The starting design is a nanobody (VHH) modelled against high-potential iron-sulfur protein, and it rests on the target with both its framework and its CDR3 loop.

Target sequence: MKSSRRTFLITSIGVASTFALSRQAFADAPKVSESDPTAQALGYKEDAAKVDKAKFAKYAAGQDCGNCSFYQGKPTDAFAGCPMFAGKQVASKGWCSAYNKKA

Starting design: EVQLVESGGGVVQPGRSLRLSCAASGFTYDDYTDHWVRQAPGKGLEWIGNIYSSGTTYYNPSLKSLVTISRDDSTNTLYLQMNSLRAEDTAIYYCARIDLYEGYGYENALSWGKGTLVTVSS

The predicted pose of the binder on its target:
Amino acid sequence: MKSSRRTFLITSIGVASTFALSRQAFADAPKVSESDPTAQALGYKEDAAKVDKAKFAKYAAGQDCGNCSFYQGKPTDAFAGCPMFAGKQVASKGWCSAYNKKA
Amino acid sequence: EVQLVESGGGVVQPGRSLRLSCAASGFTYDDYTDHWVRQAPGKGLEWIGNIYSSGTTYYNPSLKSLVTISRDDSTNTLYLQMNSLRAEDTAIYYCARIDLYEGYGYENALSWGKGTLVTVSS
């Protein structure tokens, strides 16, 4: 297992970030890097407009993390935690191939 | 490509426990994460939790006291133990695998099972 995906409370500036903590807006929660292995595997982009549509045919206009079932924030939050990325923050205007429209 | 098949669903009475299985077959890499997700009638997907190939688990905090995720590597089978079931746990339960191999042209790193229906009803 690659250790860079583990988040321990003791590695945060006084507050460890997991999606289980409602403090996802804190500066302690790292943002998903587009170079992260999970981000590459799922085609994650911070800007949904930059999604490789040839590689990810599932993508459709209007889809983004802000309207995804897995997004742990309000659509108006610029970033929030996502369980697909071990609670790291995804951009509300981002997208990945695990996208599922919120009911 | 990995194939995922869920089983163990059915009709159960409220208050009972149920263990779902997800059998993985076909080719997979050593580095992955397996997820359980459910969809209640008329609702969106709700994430239950995951387990990495290392054995590390994470859970939806609203469900953590009610569920346990485990994996048996000798049978390549993922499990979801659910306790004290209630009507709101009625849903189609899916397993999914995200292959964390470093992207040598792999277009479909995310694989889903077809789901197994759990109905909690008197």

Every structure and binding verdict here is a computed prediction, untested by experiment. Residues are numbered sequentially along each chain, not by an antibody scheme.

Framework residues V37, L45 and W47 gather around target F70. L45 also meets target N100, while W47 lies against target P83 and M84, sharing the latter with H35 of CDR1. In CDR3, I98, L100 and A109 rest on the target's helical residues L42, T38 and A41, respectively. Binder L110 bridges target L42 and A98, and E107 lies against target K55. This largely nonpolar arrangement is the first reference, meaning the best design so far, from which each candidate is made and against which it is judged.

## Candidate 1

Consider Y58Q+Y59V+I98L: it is predicted to hurt binding badly. Neither CDR2 tyrosine has a steady contact in the reference, whereas I98 sits against target L42. The candidate has no reliable pose. Leucine branches farther from the backbone than isoleucine and may fit this spot poorly, but the tyrosine changes could also be responsible.

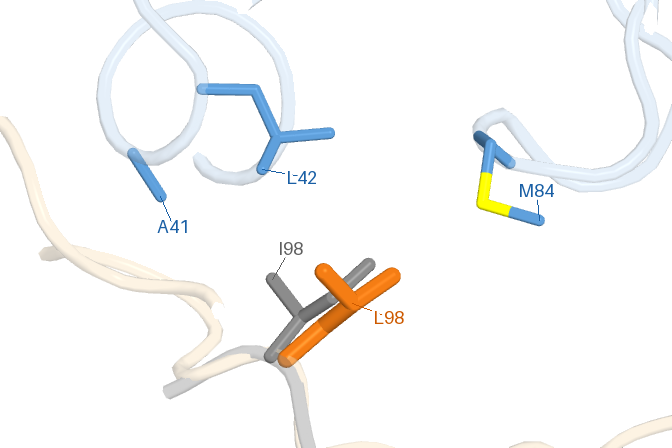
I98L overlaid on the reference pose near target A41, L42 and M84, with the old side chain gray, the new one orange and target residues blue. Each close-up shows one of several predicted models, with close polar atoms joined by dashes; the description keeps to bonds found in a majority of the models.

## Candidate 2

E102G+G103Q leaves the nanobody a stronger predicted binder. Neither CDR3 position had a steady contact before. Now G102 grazes target A41, and Q103 lies against target P37 and Q40. As the pose shifts, binder Y58 gains target A86 and L110 loses target L42. The added glutamine surface may help, as may removing the glutamate. Both changes carry forward into the new reference.

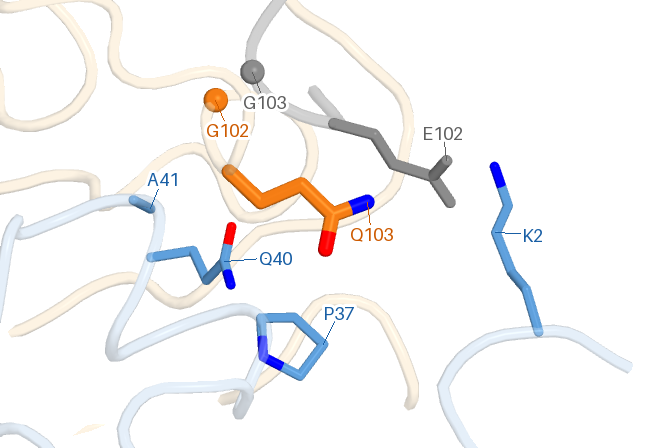
E102G+G103Q with target K2, P37, Q40 and A41.

## Candidate 3

For Y29S+T33A, the predicted verdict is an impaired binder. Neither CDR1 position holds a steady target contact before or after. The pose shifts, but the contacts do not explain the decline.

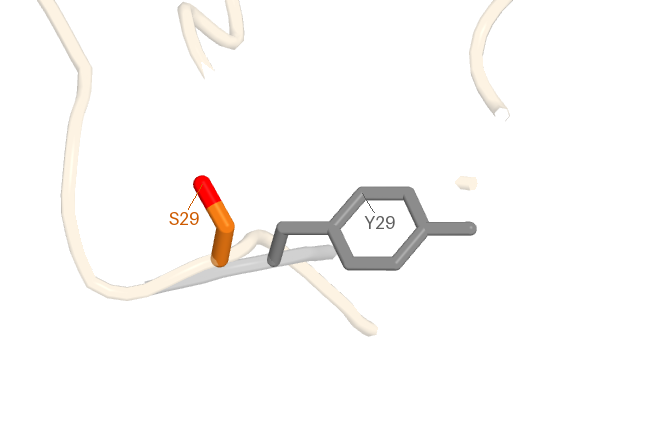
Y29S, with no target residue close enough to draw.

## Candidate 4

Take Y58V+A109V+L110Q, which is expected to hurt binding severely. In the reference, these positions meet target A86, A41 and A98, respectively; the candidate finds no dependable placement. Valine may crowd the helix at target A41, and a polar glutamine may suit target A98 less well than leucine, though neither effect is isolated.

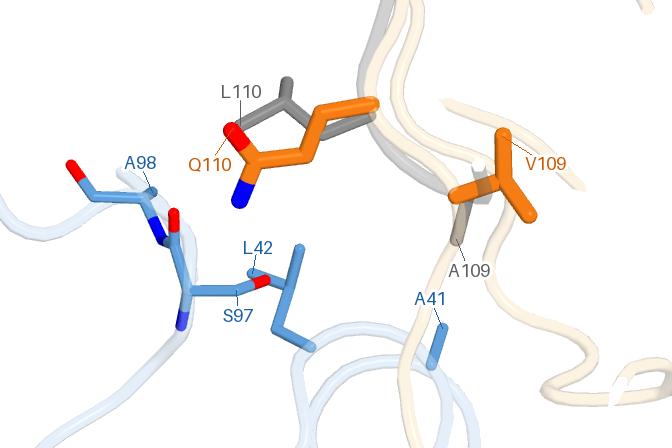
A109V+L110Q overlaid on the reference pose near target A41, L42, S97 and A98.

## Candidate 5

Y52K+L110V makes for a far weaker predicted binder. In the reference, Y52 of CDR2 rests on target A86 and L110 on target A98, but the candidate cannot be placed with confidence. One change puts a charge beside a nonpolar partner and the other shortens a nonpolar side chain, so either could undermine the fit.

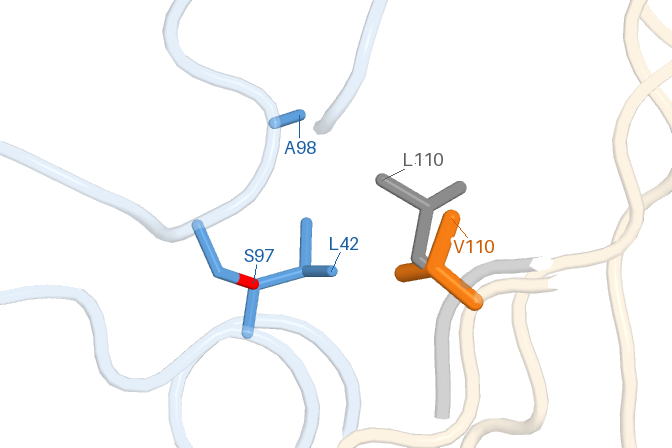
L110V overlaid on the reference pose near target L42, S97 and A98.

## Candidate 6

The computed verdict on T57H+I98L is a greatly impaired binder. T57 in CDR2 has no steady contact to lose, while I98 meets target L42, and no convincing pose emerges. I98L has now fared badly with different companions, which suggests that shape matters here as well as hydrophobicity.

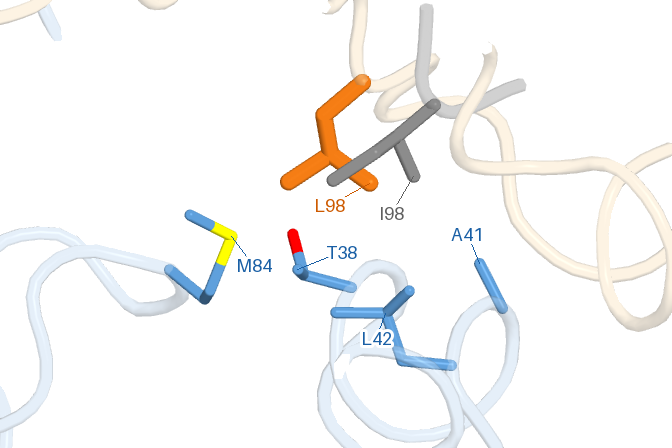
I98L with target T38, A41, L42 and M84.

## Candidate 7

Let's talk about Y52H+Y104L, which sharply reduces predicted binding. Binder Y52 lies on target A86 in the reference, and Y104 in CDR3 has no steady partner. The candidate's placement is uncertain. A smaller, more polar histidine may cover the alanine poorly, or Y104 may support the shape of its own loop.

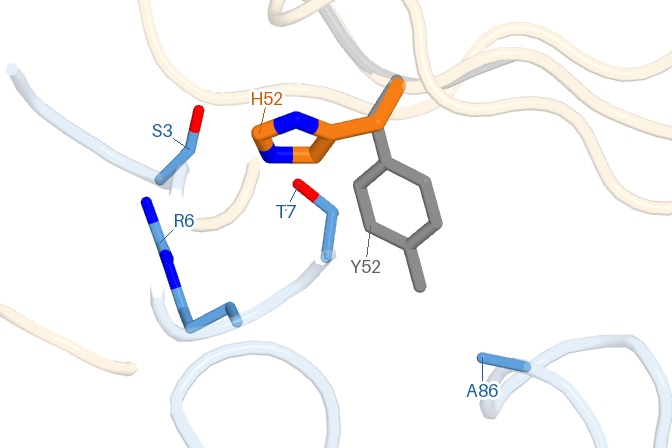
Y52H overlaid on the reference pose near target S3, R6, T7 and A86.

## Candidate 8

T57I+Y58E leaves a weaker binder in the model. Binder position 57 still has no steady contact, and E58 only brushes target A86, where the tyrosine had rested. The pose shifts and framework W47 loses target M84. A carboxylate is plausibly a poor substitute for an aromatic ring beside alanine.

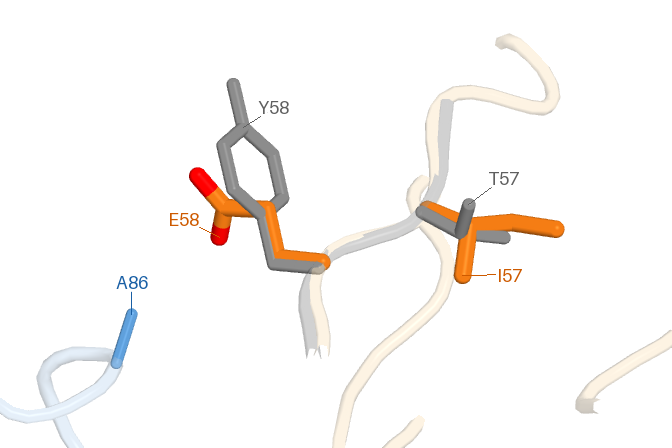
T57I+Y58E near target A86, with the old binder overlaid on the new pose.

## Candidate 9

For Q103G+E107P, the prediction is a roughly equivalent binder. Where Q103 lay against target P37 and Q40, G103 only skims target Q40 and A41. P107 lightly touches target K55 and F56, replacing the glutamate's fuller contact with that lysine. The pose shifts, and neither original side chain appears essential. The reference stays unchanged.

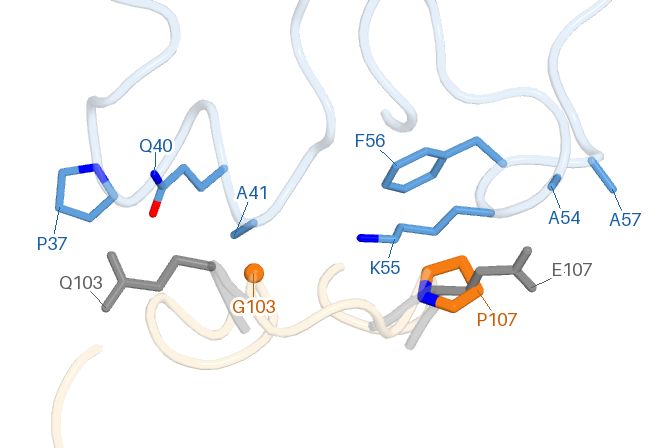
Q103G+E107P with target P37, Q40, A41, K55 and F56.

## Candidate 10

Consider D30Y+T57Y+G102L: it makes little difference to predicted binding. Position 30 in CDR1 remains without a steady partner. In a shifted pose, binder Y57 newly reaches target I10 and G14, and L102 settles on target Q40, where glycine only grazed target A41. The extra contact brings no clear gain, and the changes are not kept.

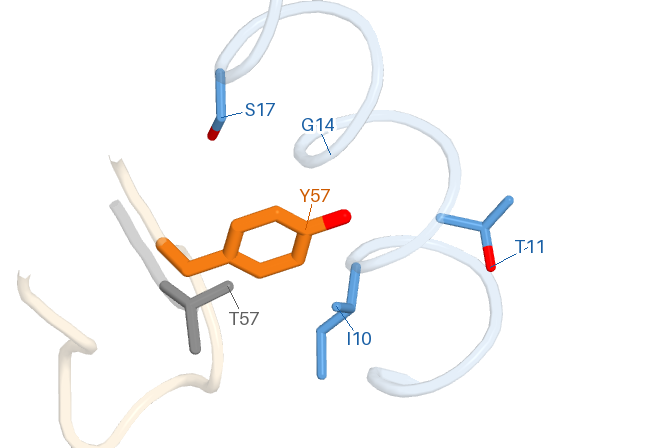
T57Y with target I10, T11, G14 and S17.

## Candidate 11

G102L+L110V leaves the nanobody a much weaker predicted binder. The reference has G102 just touching target A41 and L110 against target A98, while the candidate has no trustworthy pose. G102L is tolerated in candidate 10, and L110V also appears in candidate 5, so the shorter valine is the likelier cause.

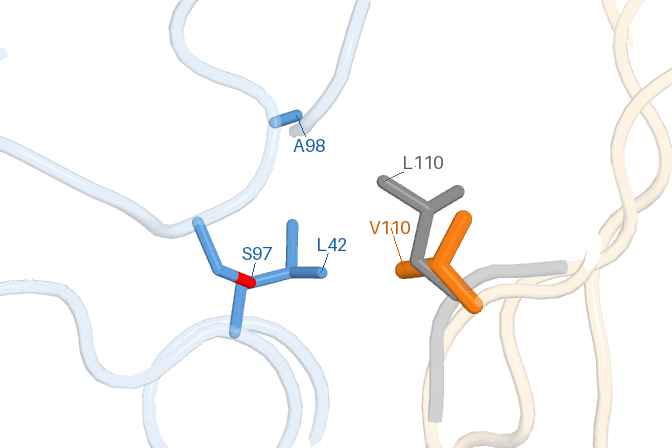
L110V superimposed on the reference pose beside target L42, S97 and A98.

## Candidate 12

The predicted verdict on Y58P+L100F is a severely impaired binder. Y58 normally meets target A86 and L100 meets target T38, but here no reliable complex emerges. Proline could distort the CDR2 backbone, and phenylalanine could be too bulky against the target helix. Their effects cannot be separated.

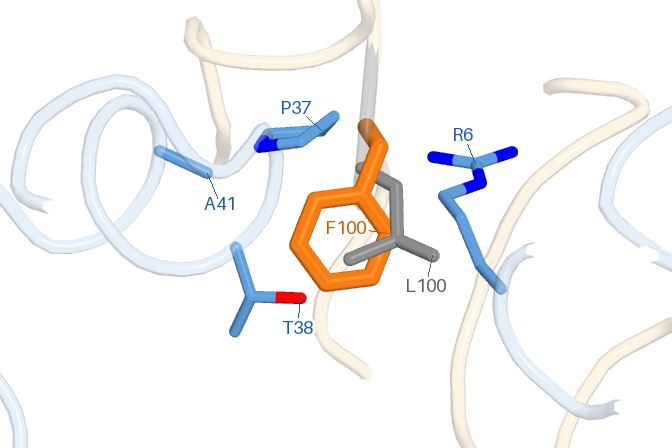
L100F overlaid on the reference pose near target R6, P37, T38 and A41.

## Candidate 13

Take Y58L+Y104L, which is modelled to hurt binding greatly. It removes the binder ring resting on target A86 and a CDR3 ring with no steady contact, and the pose becomes uncertain. Y104L is shared with candidate 7, which fits an indirect structural role for that tyrosine without establishing one.

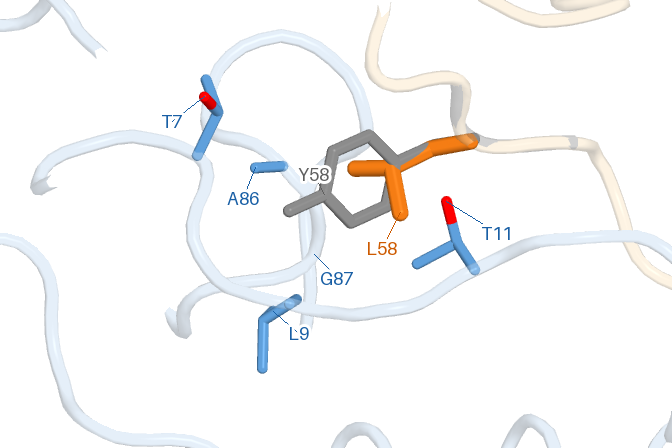
Y58L overlaid on the reference pose near target T7, L9, T11, A86 and G87.

## Candidate 14

T56N+G102D+Q103G yields a weaker predicted binder. Position 56 in CDR2 has no steady contact either way. D102 loses the light touch on target A41, and G103 trades packing against target P37 and Q40 for glancing contact with target Q40 and A41. The pose shifts, taking binder W47 off target M84. Because candidate 9 tolerates Q103G, suspicion falls more on the other changes.

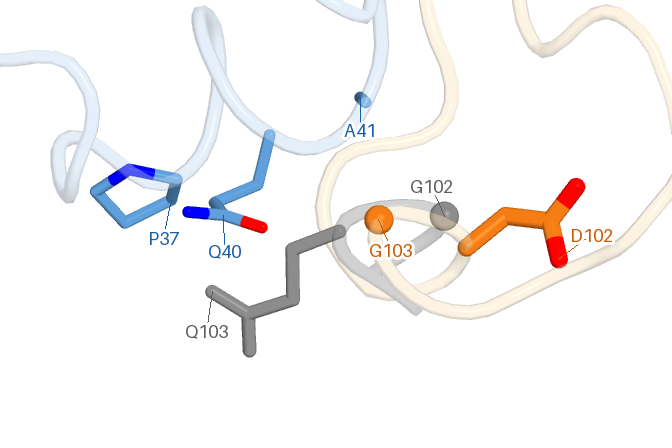
G102D+Q103G with target P37, Q40 and A41.

## Candidate 15

For Y29S+Q103G+A109G, the computed verdict is a greatly improved binder. Where A109 rested against target A41, G109 forms a backbone-to-backbone hydrogen bond with it. In the shifted pose, binder N108 gains target F56 and L110 regains target L42, while Y58 leaves target A86. Binder position 29 still has no steady contact, and G103 gives up target P37 and Q40.

Removing the alanine's methyl group plausibly lets the CDR3 backbone approach the helix. Y29S and Q103G each appear in earlier candidates that bring no gain, which points toward A109G, although it is never tested alone. All three changes carry forward into the new reference.

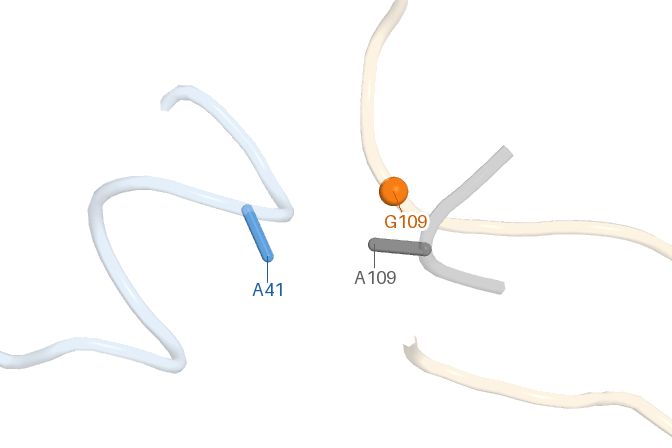
A109G with target A41.

## Candidate 16

Let's talk about H35F+N108M, which is predicted to hurt binding badly. F35 keeps the histidine's contact with target M84, but M108 loses the asparagine's hold on target F56 and S97. The pose shifts and binder Y58 returns to target A86. Meanwhile W47 loses target M84, L110 loses target L42, and the hydrogen bond from G109 to target A41 disappears. The longer methionine may unseat CDR3, though the larger ring at binder position 35 could contribute.

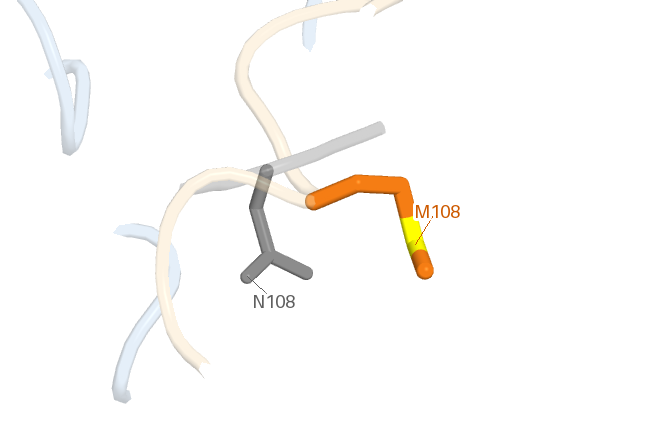
N108M, with the old binder overlaid on the new pose and no target residue close enough to draw.

## Candidate 17

H35I+G105I+Y106E leaves a far weaker binder in the model. I35 retains target M84 and adds target P83, while CDR3 positions 105 and 106 lose their faint contact with target K55. The framework moves: V37 and W47 leave target F70, and L45 leaves target N100. Instead, L45 makes a backbone hydrogen bond to target Q72, and W47 meets target F26 and A86. These gains apparently cannot replace the original packing, and it is unclear which change drives the move.

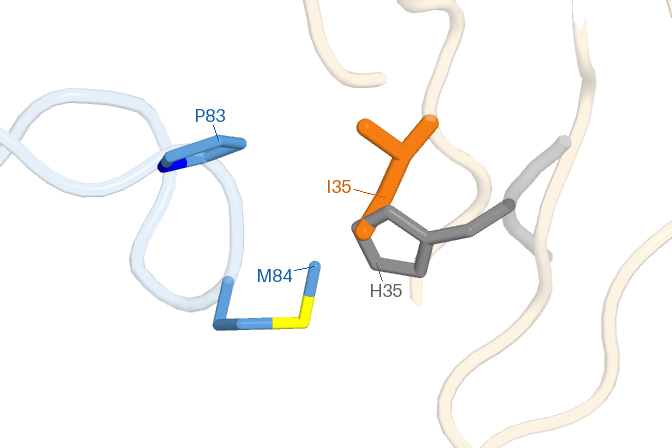
H35I with target P83 and M84.

## The resulting design and what the target wants

The best design is candidate 15, which differs from the start by Y29S+E102G+A109G, position 103 having returned to glycine. It is predicted to bind far better than the start, with moderate confidence in the modelled interface.

Final design: EVQLVESGGGVVQPGRSLRLSCAASGFTSDDYTDHWVRQAPGKGLEWIGNIYSSGTTYYNPSLKSLVTISRDDSTNTLYLQMNSLRAEDTAIYYCARIDLYGGYGYENGLSWGKGTLVTVSS

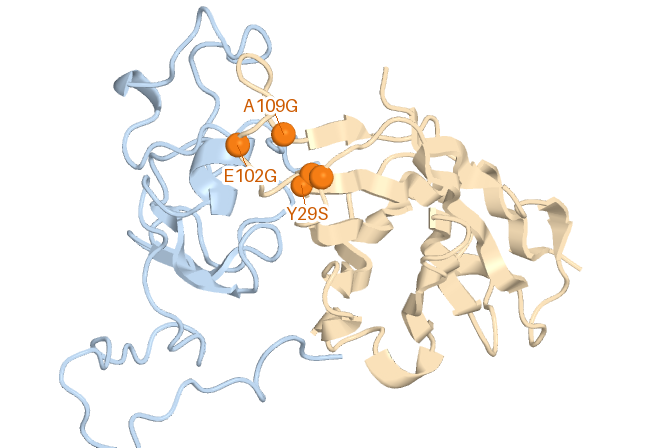
The whole final complex, with the target pale blue, the binder pale orange and the side chains that differ from the start as orange spheres.

The predictions favor a nonpolar framework face, with V37, L45 and W47 around target F70, and W47 and H35 against target M84. In CDR3 they favor closely fitted aliphatic side chains: I98 on target T38 and L42, L100 on target T38, and L110 spanning target L42 and A98. Alongside these, they favor a compact, polar N108 against target F56 and S97, and a glycine at binder position 109 whose backbone bonds to target A41.

They disfavor candidates that alter the branching of binder I98, enlarge L100, make L110 shorter or polar, or replace H35 or N108. Candidates replacing binder Y52, Y58 or Y104 also fare poorly, although these tyrosines are not among the final steady contacts. Each warning rests on combined changes, so blame for any one is tentative. Overall, the predictions favor seating CDR3 closely against the target helix over adding contacts at the rim.